# Nanobody design against a Ruegeria acyl-CoA thioesterase

The target was an acyl-CoA thioesterase from an unclassified Ruegeria, possibly a single domain of it.

Target sequence: MNEQKFRISKHYEPIKATDLRGYGVPEPWNFGVGFRATFGDLDAQNHVSNVKCLRWIEAFRMAYLRAYGWPEYATPGANLMVIRRFQIDYLKPVHLDDDVIVTGRTVQVGRSSCTMEYAIWGNGQIATASAVLVFLDQHGTKSDLPGTLRPLMIEWDGAQPR

Starting nanobody, numbered sequentially along the chain: QVQLQESGGGLVQTGGSLRLSCKASGRWSSIVVVAWSRQAPGKQREFVASIVIRSGKAYYSGSVKGRFTVSRDNAKETVYLQMNDLKPEDSAVYYCAALVPTDGPDSRQVYTYWGRGTQVTVSS

Predicted structure:
């Protein structure tokens, strides 16, 4: 029955905590972005490619960094963010026309780095992931976290310093 | 909706001190963070310091830590940046910014209101 399919009302836009609860996403996930799987996302086995999960998390991260007080992220002349380490566990397949929500939070912050956790939601948890982000100036030298990322990651996500 | 006015800039000798003020008008109770940034000619705007308005917790860039102190006065709706041991490389236009949630506290998105800036010049 199509009435059991996981569906969200808006895609590619931030989803606030109260709406996440309505989709069955629990605490501590309070910031998310929704996506829909399309035909171009499928692999040879007719499942959404594992690589697409990385792309969804990347798109989420752009929204997250901009929302958490770094609106200049990915504009000309802005400082850089690079991924030092990325780890993902795939729990359930995603199929054509499925809706998913990516959620993420920062769990630890250092001077020039932070550790983020992610989850992908559909009919239950689709995947979980973590990443170590490193922040650099335009010369490639490690920099402080740009803008207000640090105080908001701590205040909103409970990120542990160091 | 939030208007910011910086003051306290000027010319100072190396090793000297200045205190910048950022007076906010409108919606003080909705401001989550006030941040100080600076921009020197030909350079990117860079983070200097920030303060969480509710808790008073302060954060500093590595280049100013130990020399600058940010504080707030809730009654005056003002944030201060005390700048000590100033160096020529601290010369810049200093901006304050107020971060306000766009759709209540659950949105986890902020709109940033910027002041017009105040010039700080540190001479050799």
């Amino acid at each position: 029955m199509n009435e059991q399919k996981f569906r969200i009302s808006k895609h590619y836009e931030p989803i606030k905590a109260t709406d996440l609860r309505g989709y069955g996403v629990p605490e501590p996930w309070n910031f998310g972005v929704g996506f829909r799987a399309t035909f171009g996302d499928l692999d040879a086995q007719n499942h959404v490619s594992n690589v697409k999960c990385l792309r969804w998390i990347e798109a989420f991260r752009m929204a997250y960094l901009r929302a958490y007080g770094w609106p200049e992220y990915a504009t000309p002349g802005a400082n850089l963010m690079v991924i030092r380490r990325f780890q993902i566990d795939y729990l359930k397949p995603v199929h054509l026309d499925d809706d998913v929500i990516v959620t993420g939070r920062t769990v630890q912050v250092g001077r020039s780095s932070c550790t983020m956790e992610y989850a992908i939601w559909g009919n239950g948890q689709i995947a979980t992931a973590s990443a170590v982000l490193v922040f650099l100036d335009q010369h490639g030298t490690k920099s402080d976290l740009p803008g207000t990322l640090r105080p908001l990651m701590i205040e909103w996500d409970g990120a542990q310093p160091r | 909706q939030v208007q910011l006015q910086e003051s306290g800039g000027g010319l100072v000798q190396t090793g000297g001190s200045l205190r910048l003020s950022c007076k906010a008008s409108g919606r003080w109770s909705s401001i989550v963070v006030v941040a100080w940034s600076r921009q020197a000619p030909g350079k990117q705007r860079e983070f200097v310091a920030s303060i969480v308005i509710r808790s008073g917790k302060a954060y500093y860039s590595g280049s100013v830590k130990g020399r600058f102190t940010v504080s707030r006065d809730n009654a005056k709706e003002t944030v201060y940046l005390q700048m000590n041991d100033l160096k020529p490389e601290d010369s810049a236009v200093y901006y304050c910014a107020a971060l306000v949630p766009t759709d209540g506290p659950d949105s986890r998105q902020v709109y940033t209101y910027w002041g017009r800036g105040t010039q700080v010049t540190v001479s050799s």

All structures and changes in binding described here were predicted, not measured.

## Trial 1

The starting nanobody, the first template, received glutamate in place of Asp103 and glycine in place of Ser107. In CDR3, Asp103 had formed a salt bridge with target Lys16, while Ser107 had grazed target Lys16 and Phe31.

The variant was predicted to lose affinity and was dropped. It could not be placed reliably on the target. Since glutamate keeps the charge, its longer reach or glycine's flexibility may have unsettled the loop.

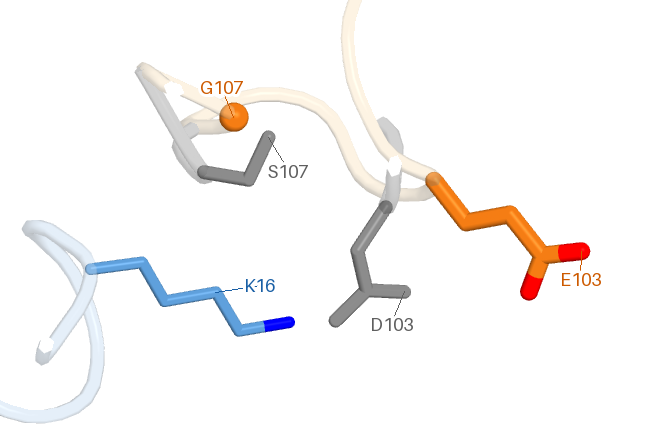
Glutamate in place of Asp103 and glycine in place of Ser107 near target Lys16, with old side chains gray, new ones orange and target residues blue. Each close-up shows one of several predicted models, with close polar atoms joined by dashes; some don't hold up in repeat predictions, and the text doesn't count them.

## Trial 2

Tryptophan went in place of Ala35, phenylalanine in place of Tyr59 and valine in place of Arg108. Ala35 (CDR1) had brushed target Thr148, and Tyr59 (CDR2) had rested on target Arg150, Pro151 and Ile154. Arg108 (CDR3) had lain against target Asn30 and Trp156, hydrogen-bonding to the Trp156 backbone and pairing with Asp157.

The binder's predicted grip was greatly loosened, and the template stayed. No dependable pose emerged. Valine cannot make arginine's polar bonds, though the bulky tryptophan or the missing tyrosine hydroxyl could also have mattered.

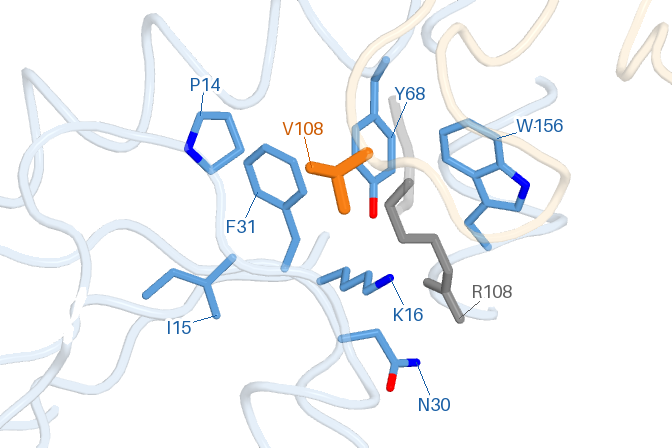
Valine in place of Arg108, with target residues including Asn30 and Trp156.

## Trial 3

The changes were alanine in place of Asp106, which had lightly touched target Lys16, Ala17 and Thr18, and asparagine in place of Arg108, the partner of target Trp156 and Asp157.

The computed effect was strongly unfavorable for binding, so neither was kept. The pose was uncertain. Asparagine can hydrogen-bond, but was probably too short to stand in for arginine.

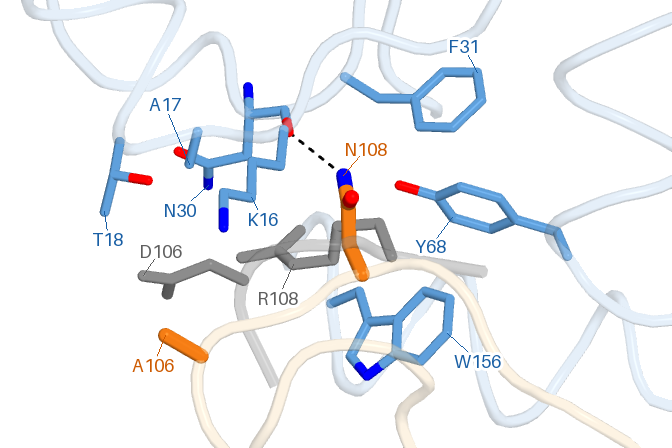
Asparagine in place of Arg108 and alanine in place of Asp106, with target residues including Lys16, Asn30 and Trp156.

## Trial 4

Lysine went in place of both Ser50, a CDR2 residue at the edge of target Pro151, and Arg108, which had bonded to target Trp156 and Asp157.

This yielded a binder predicted to grip far less firmly than the template, which remained. No convincing complex formed. Lysine at 108 kept the charge without arginine's flat, hydrogen-bonding tip, and lysine at 50 may have crowded the interface.

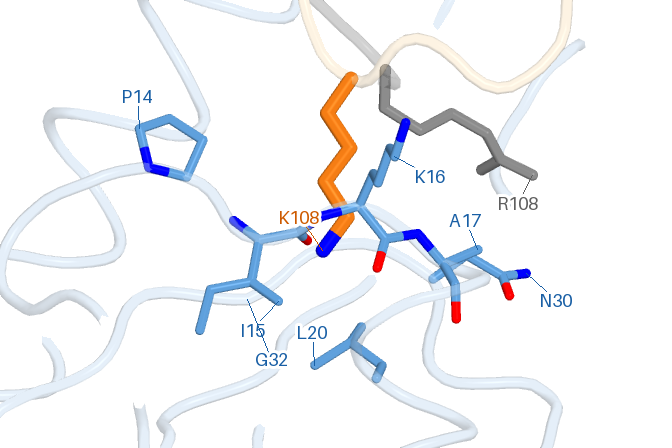
Lysine in place of Arg108, laid onto the template's pose, with target residues including Lys16 and Asn30.

## Trial 5

This variant had arginine in place of Tyr59 and leucine in place of Asp103. The tyrosine had covered target Arg150, Pro151 and Ile154, and the aspartate had paired with target Lys16.

It was predicted to lose much of its affinity and was discarded. Its position on the target was unresolved. Leucine cannot form a salt bridge, and the new arginine may have been repelled by target Arg150.

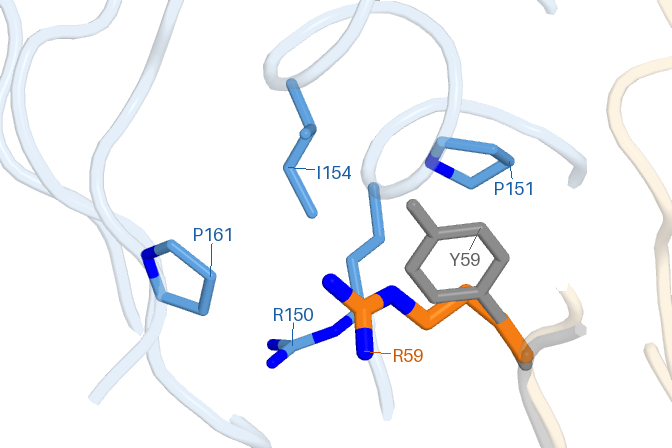
Arginine in place of Tyr59, with target Arg150, Pro151, Ile154 and Pro161.

## Trial 6

The binder was altered by leucine in place of Val34 (CDR1) and threonine in place of Ser55 (CDR2). Neither old residue had touched the target consistently.

Its modelled grip was tightened, and it became the template. The new residues made no lasting contact either, so the contacts did not explain the gain. An indirect effect on loop shape was possible.

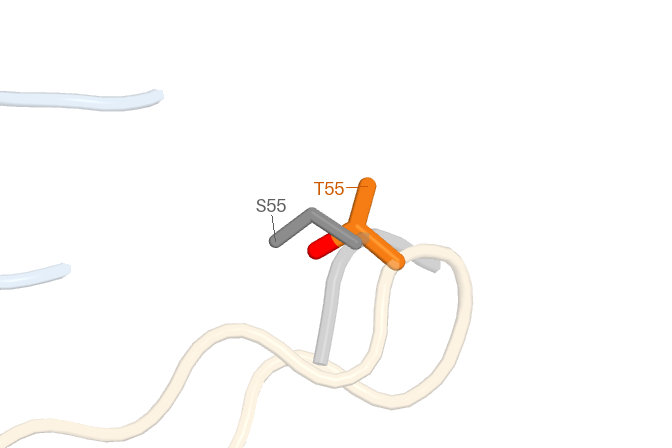
Threonine in place of Ser55, with no target residue close enough to draw.

## Trial 7

Phenylalanine went in place of Ser29 (CDR1), which had no regular target contact, and glycine in place of Leu99 (CDR3), which had leaned on target Thr148.

The predicted effect was highly unfavorable for binding, and the template was unchanged. The variant found no reliable pose. Removing leucine's side chain may have cost packing that nothing else in this variant made up for.

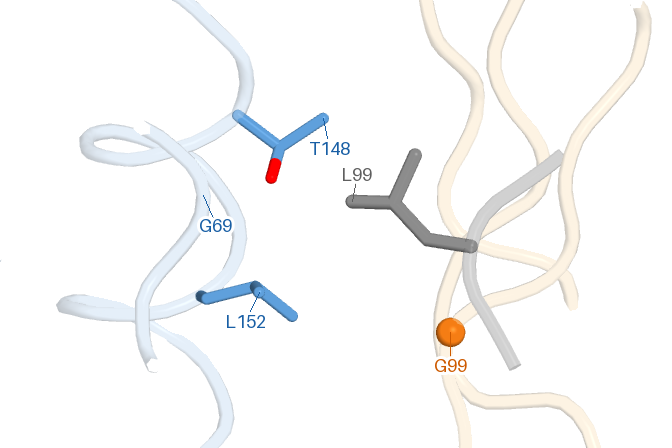
Glycine in place of Leu99, with target Gly69, Thr148 and Leu152.

## Trial 8

CDR3 received tryptophan in place of Asp103, threonine in place of Arg108 and methionine in place of Val110. Asp103 had paired with target Lys16. In this template, Arg108 had added target Phe31 and Tyr68 to its earlier contacts. Val110 had sat against target Leu152 and Trp156, with a backbone hydrogen bond to target Ala67.

The resulting binder was expected to hold the target much less firmly and was set aside. Its pose was doubtful. Both charged side chains were gone, and methionine may have overfilled valine's space.

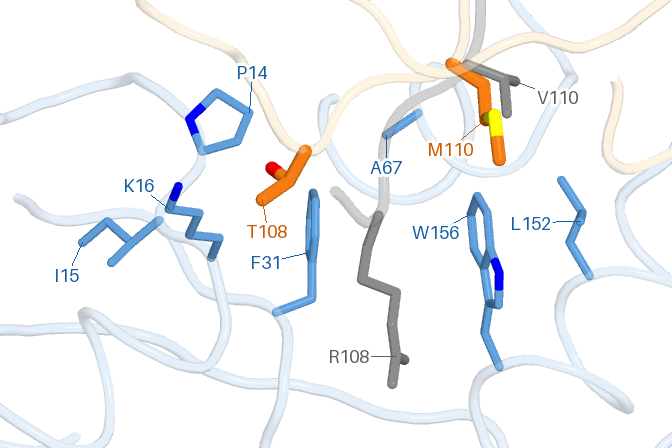
Threonine in place of Arg108 and methionine in place of Val110, laid onto the template's pose, with target residues including Ala67, Leu152 and Trp156.

## Trial 9

The changes were threonine in place of Tyr59, phenylalanine in place of Leu99 and glutamine in place of Arg108. The old residues had met the target around Pro151, Thr148 and Trp156, respectively.

A large loss of affinity was predicted, and the template stood. No trustworthy complex was obtained. Threonine offers less surface than tyrosine and glutamine lacks arginine's charge, but no single cause could be isolated.

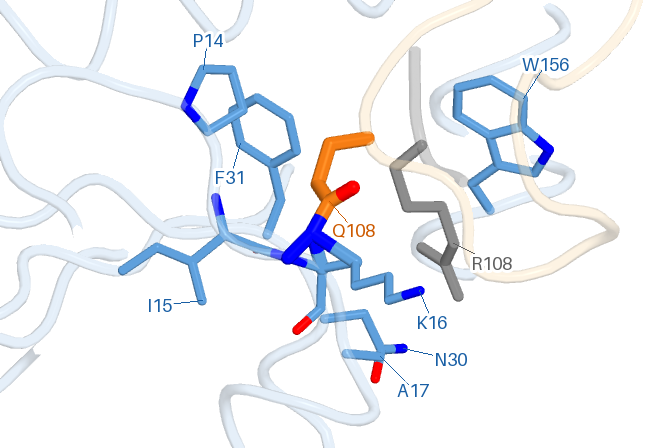
Glutamine in place of Arg108, with target residues including Asn30, Phe31 and Trp156.

## Trial 10

The binder took alanine in place of Asp103, methionine in place of Arg108 and leucine in place of Thr112. The first two had formed salt bridges with target Lys16 and Asp157, respectively, while Thr112 (CDR3) had no persistent contact.

Its computed grip was sharply loosened, and nothing was carried forward. The pose could not be settled. Methionine resembles arginine's greasy stem, so the lost polar tip may have mattered.

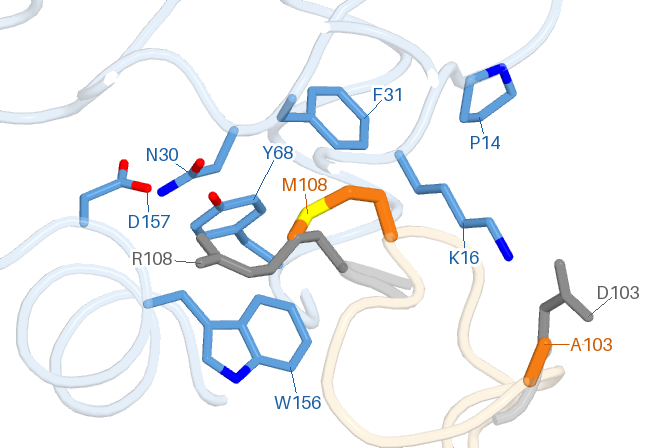
Methionine in place of Arg108 and alanine in place of Asp103, with target residues including Lys16, Trp156 and Asp157.

## Trial 11

Glutamine went in place of Asp103, tyrosine in place of Arg108 and histidine in place of Gln109. The first two had paired with target Lys16 and Asp157, and Gln109 (CDR3) had nestled against target Pro14 and Ala67.

The modelled effect was very unfavorable for binding, leaving the template as it was. No clear pose resulted. Neighboring rigid rings may have fitted poorly where flexible side chains had lain.

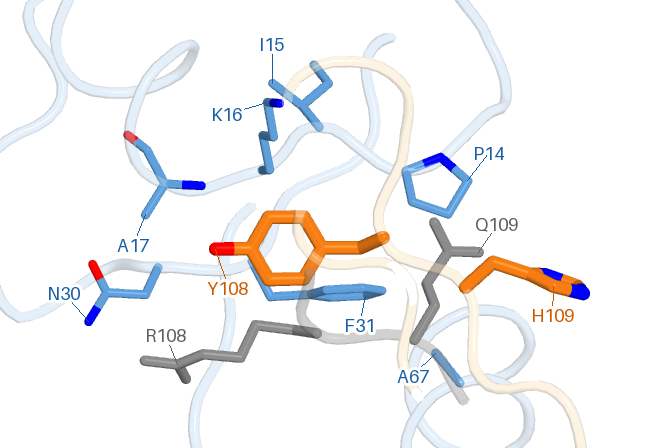
Tyrosine in place of Arg108 and histidine in place of Gln109, laid onto the template's pose, with target residues including Pro14, Asn30 and Ala67.

## Trial 12

This variant had phenylalanine in place of Ser29, glycine in place of Leu99 and isoleucine in place of Thr112. Of the old residues, only Leu99 had steadily touched the target, at Thr148.

The changes yielded a binder predicted to grip far more firmly, and it became the template. Ile112 settled against target Gly69 and Pro71, while Phe29 and Gly99 made no lasting contact. Binder Val33 reached target Thr148, and framework Gln44 gained hydrogen bonds to target Asn79 and the Gln138 backbone. The salt bridge from binder Asp103 to target Lys16 was lost.

Only Ile112 separated this variant from trial 7, so it made the difference in this background. Isoleucine keeps threonine's branching but drops the hydroxyl, which probably suited the nonpolar Gly69–Pro71 surface.

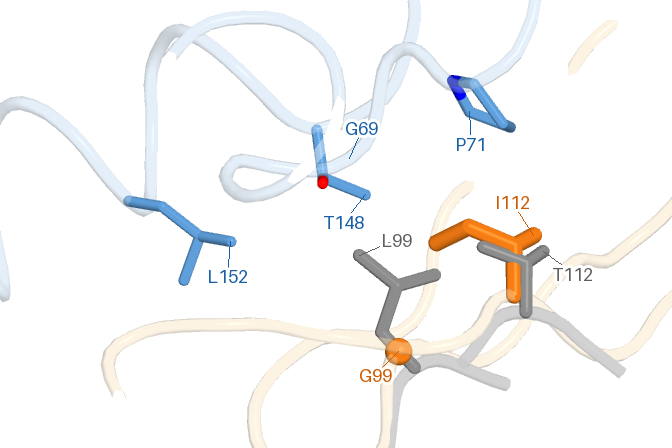
Isoleucine in place of Thr112 and glycine in place of Leu99, with target Gly69, Pro71, Thr148 and Leu152.

## Trial 13

The changes were arginine in place of Val52, glutamate in place of Tyr59 and leucine in place of Val110. Val52 (CDR2) had touched target Glu155, Tyr59 the patch around target Pro151, and Val110 target Ala67, Leu152 and Trp156.

The variant was predicted to lose a great deal of affinity and was dropped. It had no credible pose. Although the new charges were opposite to those of target Glu155 and Arg150, they apparently did not make up for the altered packing.

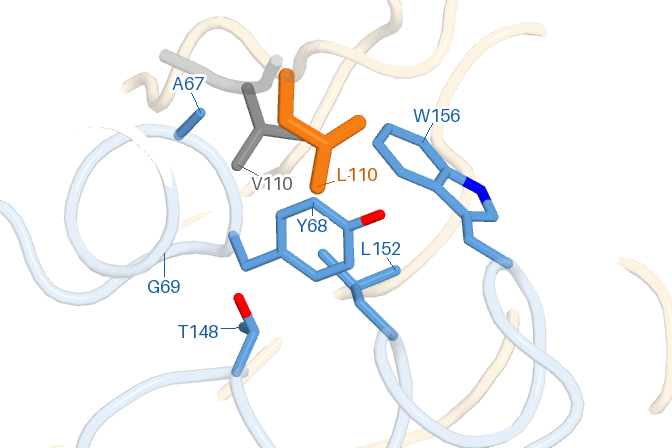
Leucine in place of Val110, with target residues including Ala67, Leu152 and Trp156.

## Trial 14

The binder was altered by glycine in place of Arg108 and arginine in place of Val110. Both old residues had pressed on target Trp156, with Arg108 also bonding to its backbone.

The predicted grip was greatly weakened, and the template was retained. The complex was poorly defined. Glycine removed a whole side chain, and the new arginine probably put charge into a hydrophobic site.

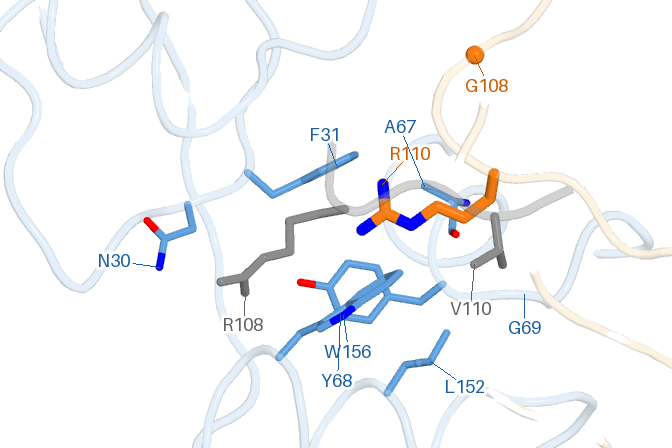
Arginine in place of Val110 and glycine in place of Arg108, laid onto the template's pose, with target residues including Asn30, Leu152 and Trp156.

## Trial 15

Proline went in place of Val52, beside target Glu155, and leucine in place of Val110, against target Leu152 and Trp156.

The computed effect was strongly unfavorable for binding, and both were rejected. The pose was again unreliable. Proline may have distorted CDR2, or leucine may have been too large for valine's site.

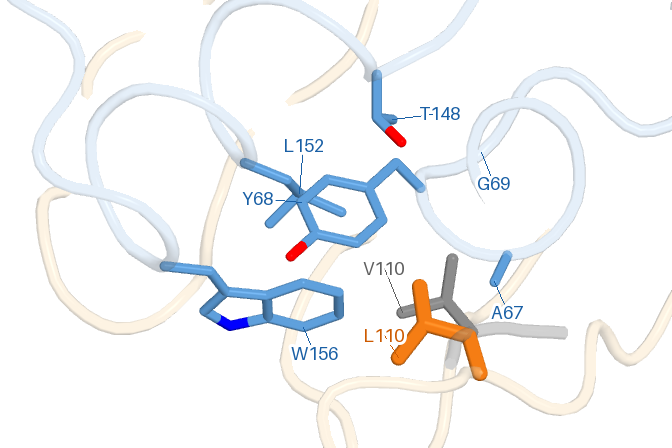
Leucine in place of Val110, with target residues including Ala67, Leu152 and Trp156.

## Final design and what the predictions favored

The best design came from trial 12 and carried Phe29, Leu34, Thr55, Gly99 and Ile112. It had a confidently modelled interface and was predicted to bind far better than the starting nanobody.

Final sequence: QVQLQESGGGLVQTGGSLRLSCKASGRWFSIVVLAWSRQAPGKQREFVASIVIRTGKAYYSGSVKGRFTVSRDNAKETVYLQMNDLKPEDSAVYYCAAGVPTDGPDSRQVYIYWGRGTQVTVSS

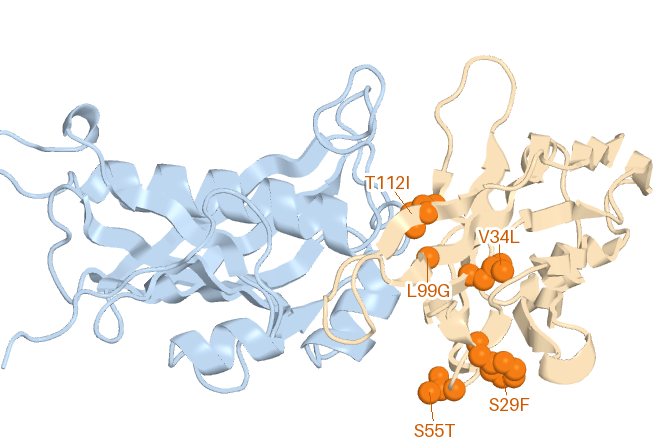
The final complex, with the target pale blue, the binder pale orange and the side chains that differ from the start as orange spheres.

The predictions favored a binder covering the target's helical stretch from Arg150 to Trp156. That meant tyrosine at binder position 59 over Arg150, Pro151 and Ile154, valine at 33 on Pro151 and Leu152, and valine at 52 and lysine at 57 by Glu155. In CDR3, they favored arginine at 108 bonding to the Trp156 backbone, glutamine at 109 on Pro14 and Ala67, a compact valine at 110 against Leu152 and Trp156, and nonpolar isoleucine at 112 on Gly69 and Pro71. Framework Gln44 and Gly62 added hydrogen bonds to target loops, while the salt bridge to target Lys16 appeared dispensable.

The predictions argued against replacing binder Arg108 or Tyr59, even conservatively, against enlarging Val110, and against the Phe29 and Gly99 pair without Ile112. These changes always came with others, so their individual costs remained inferences.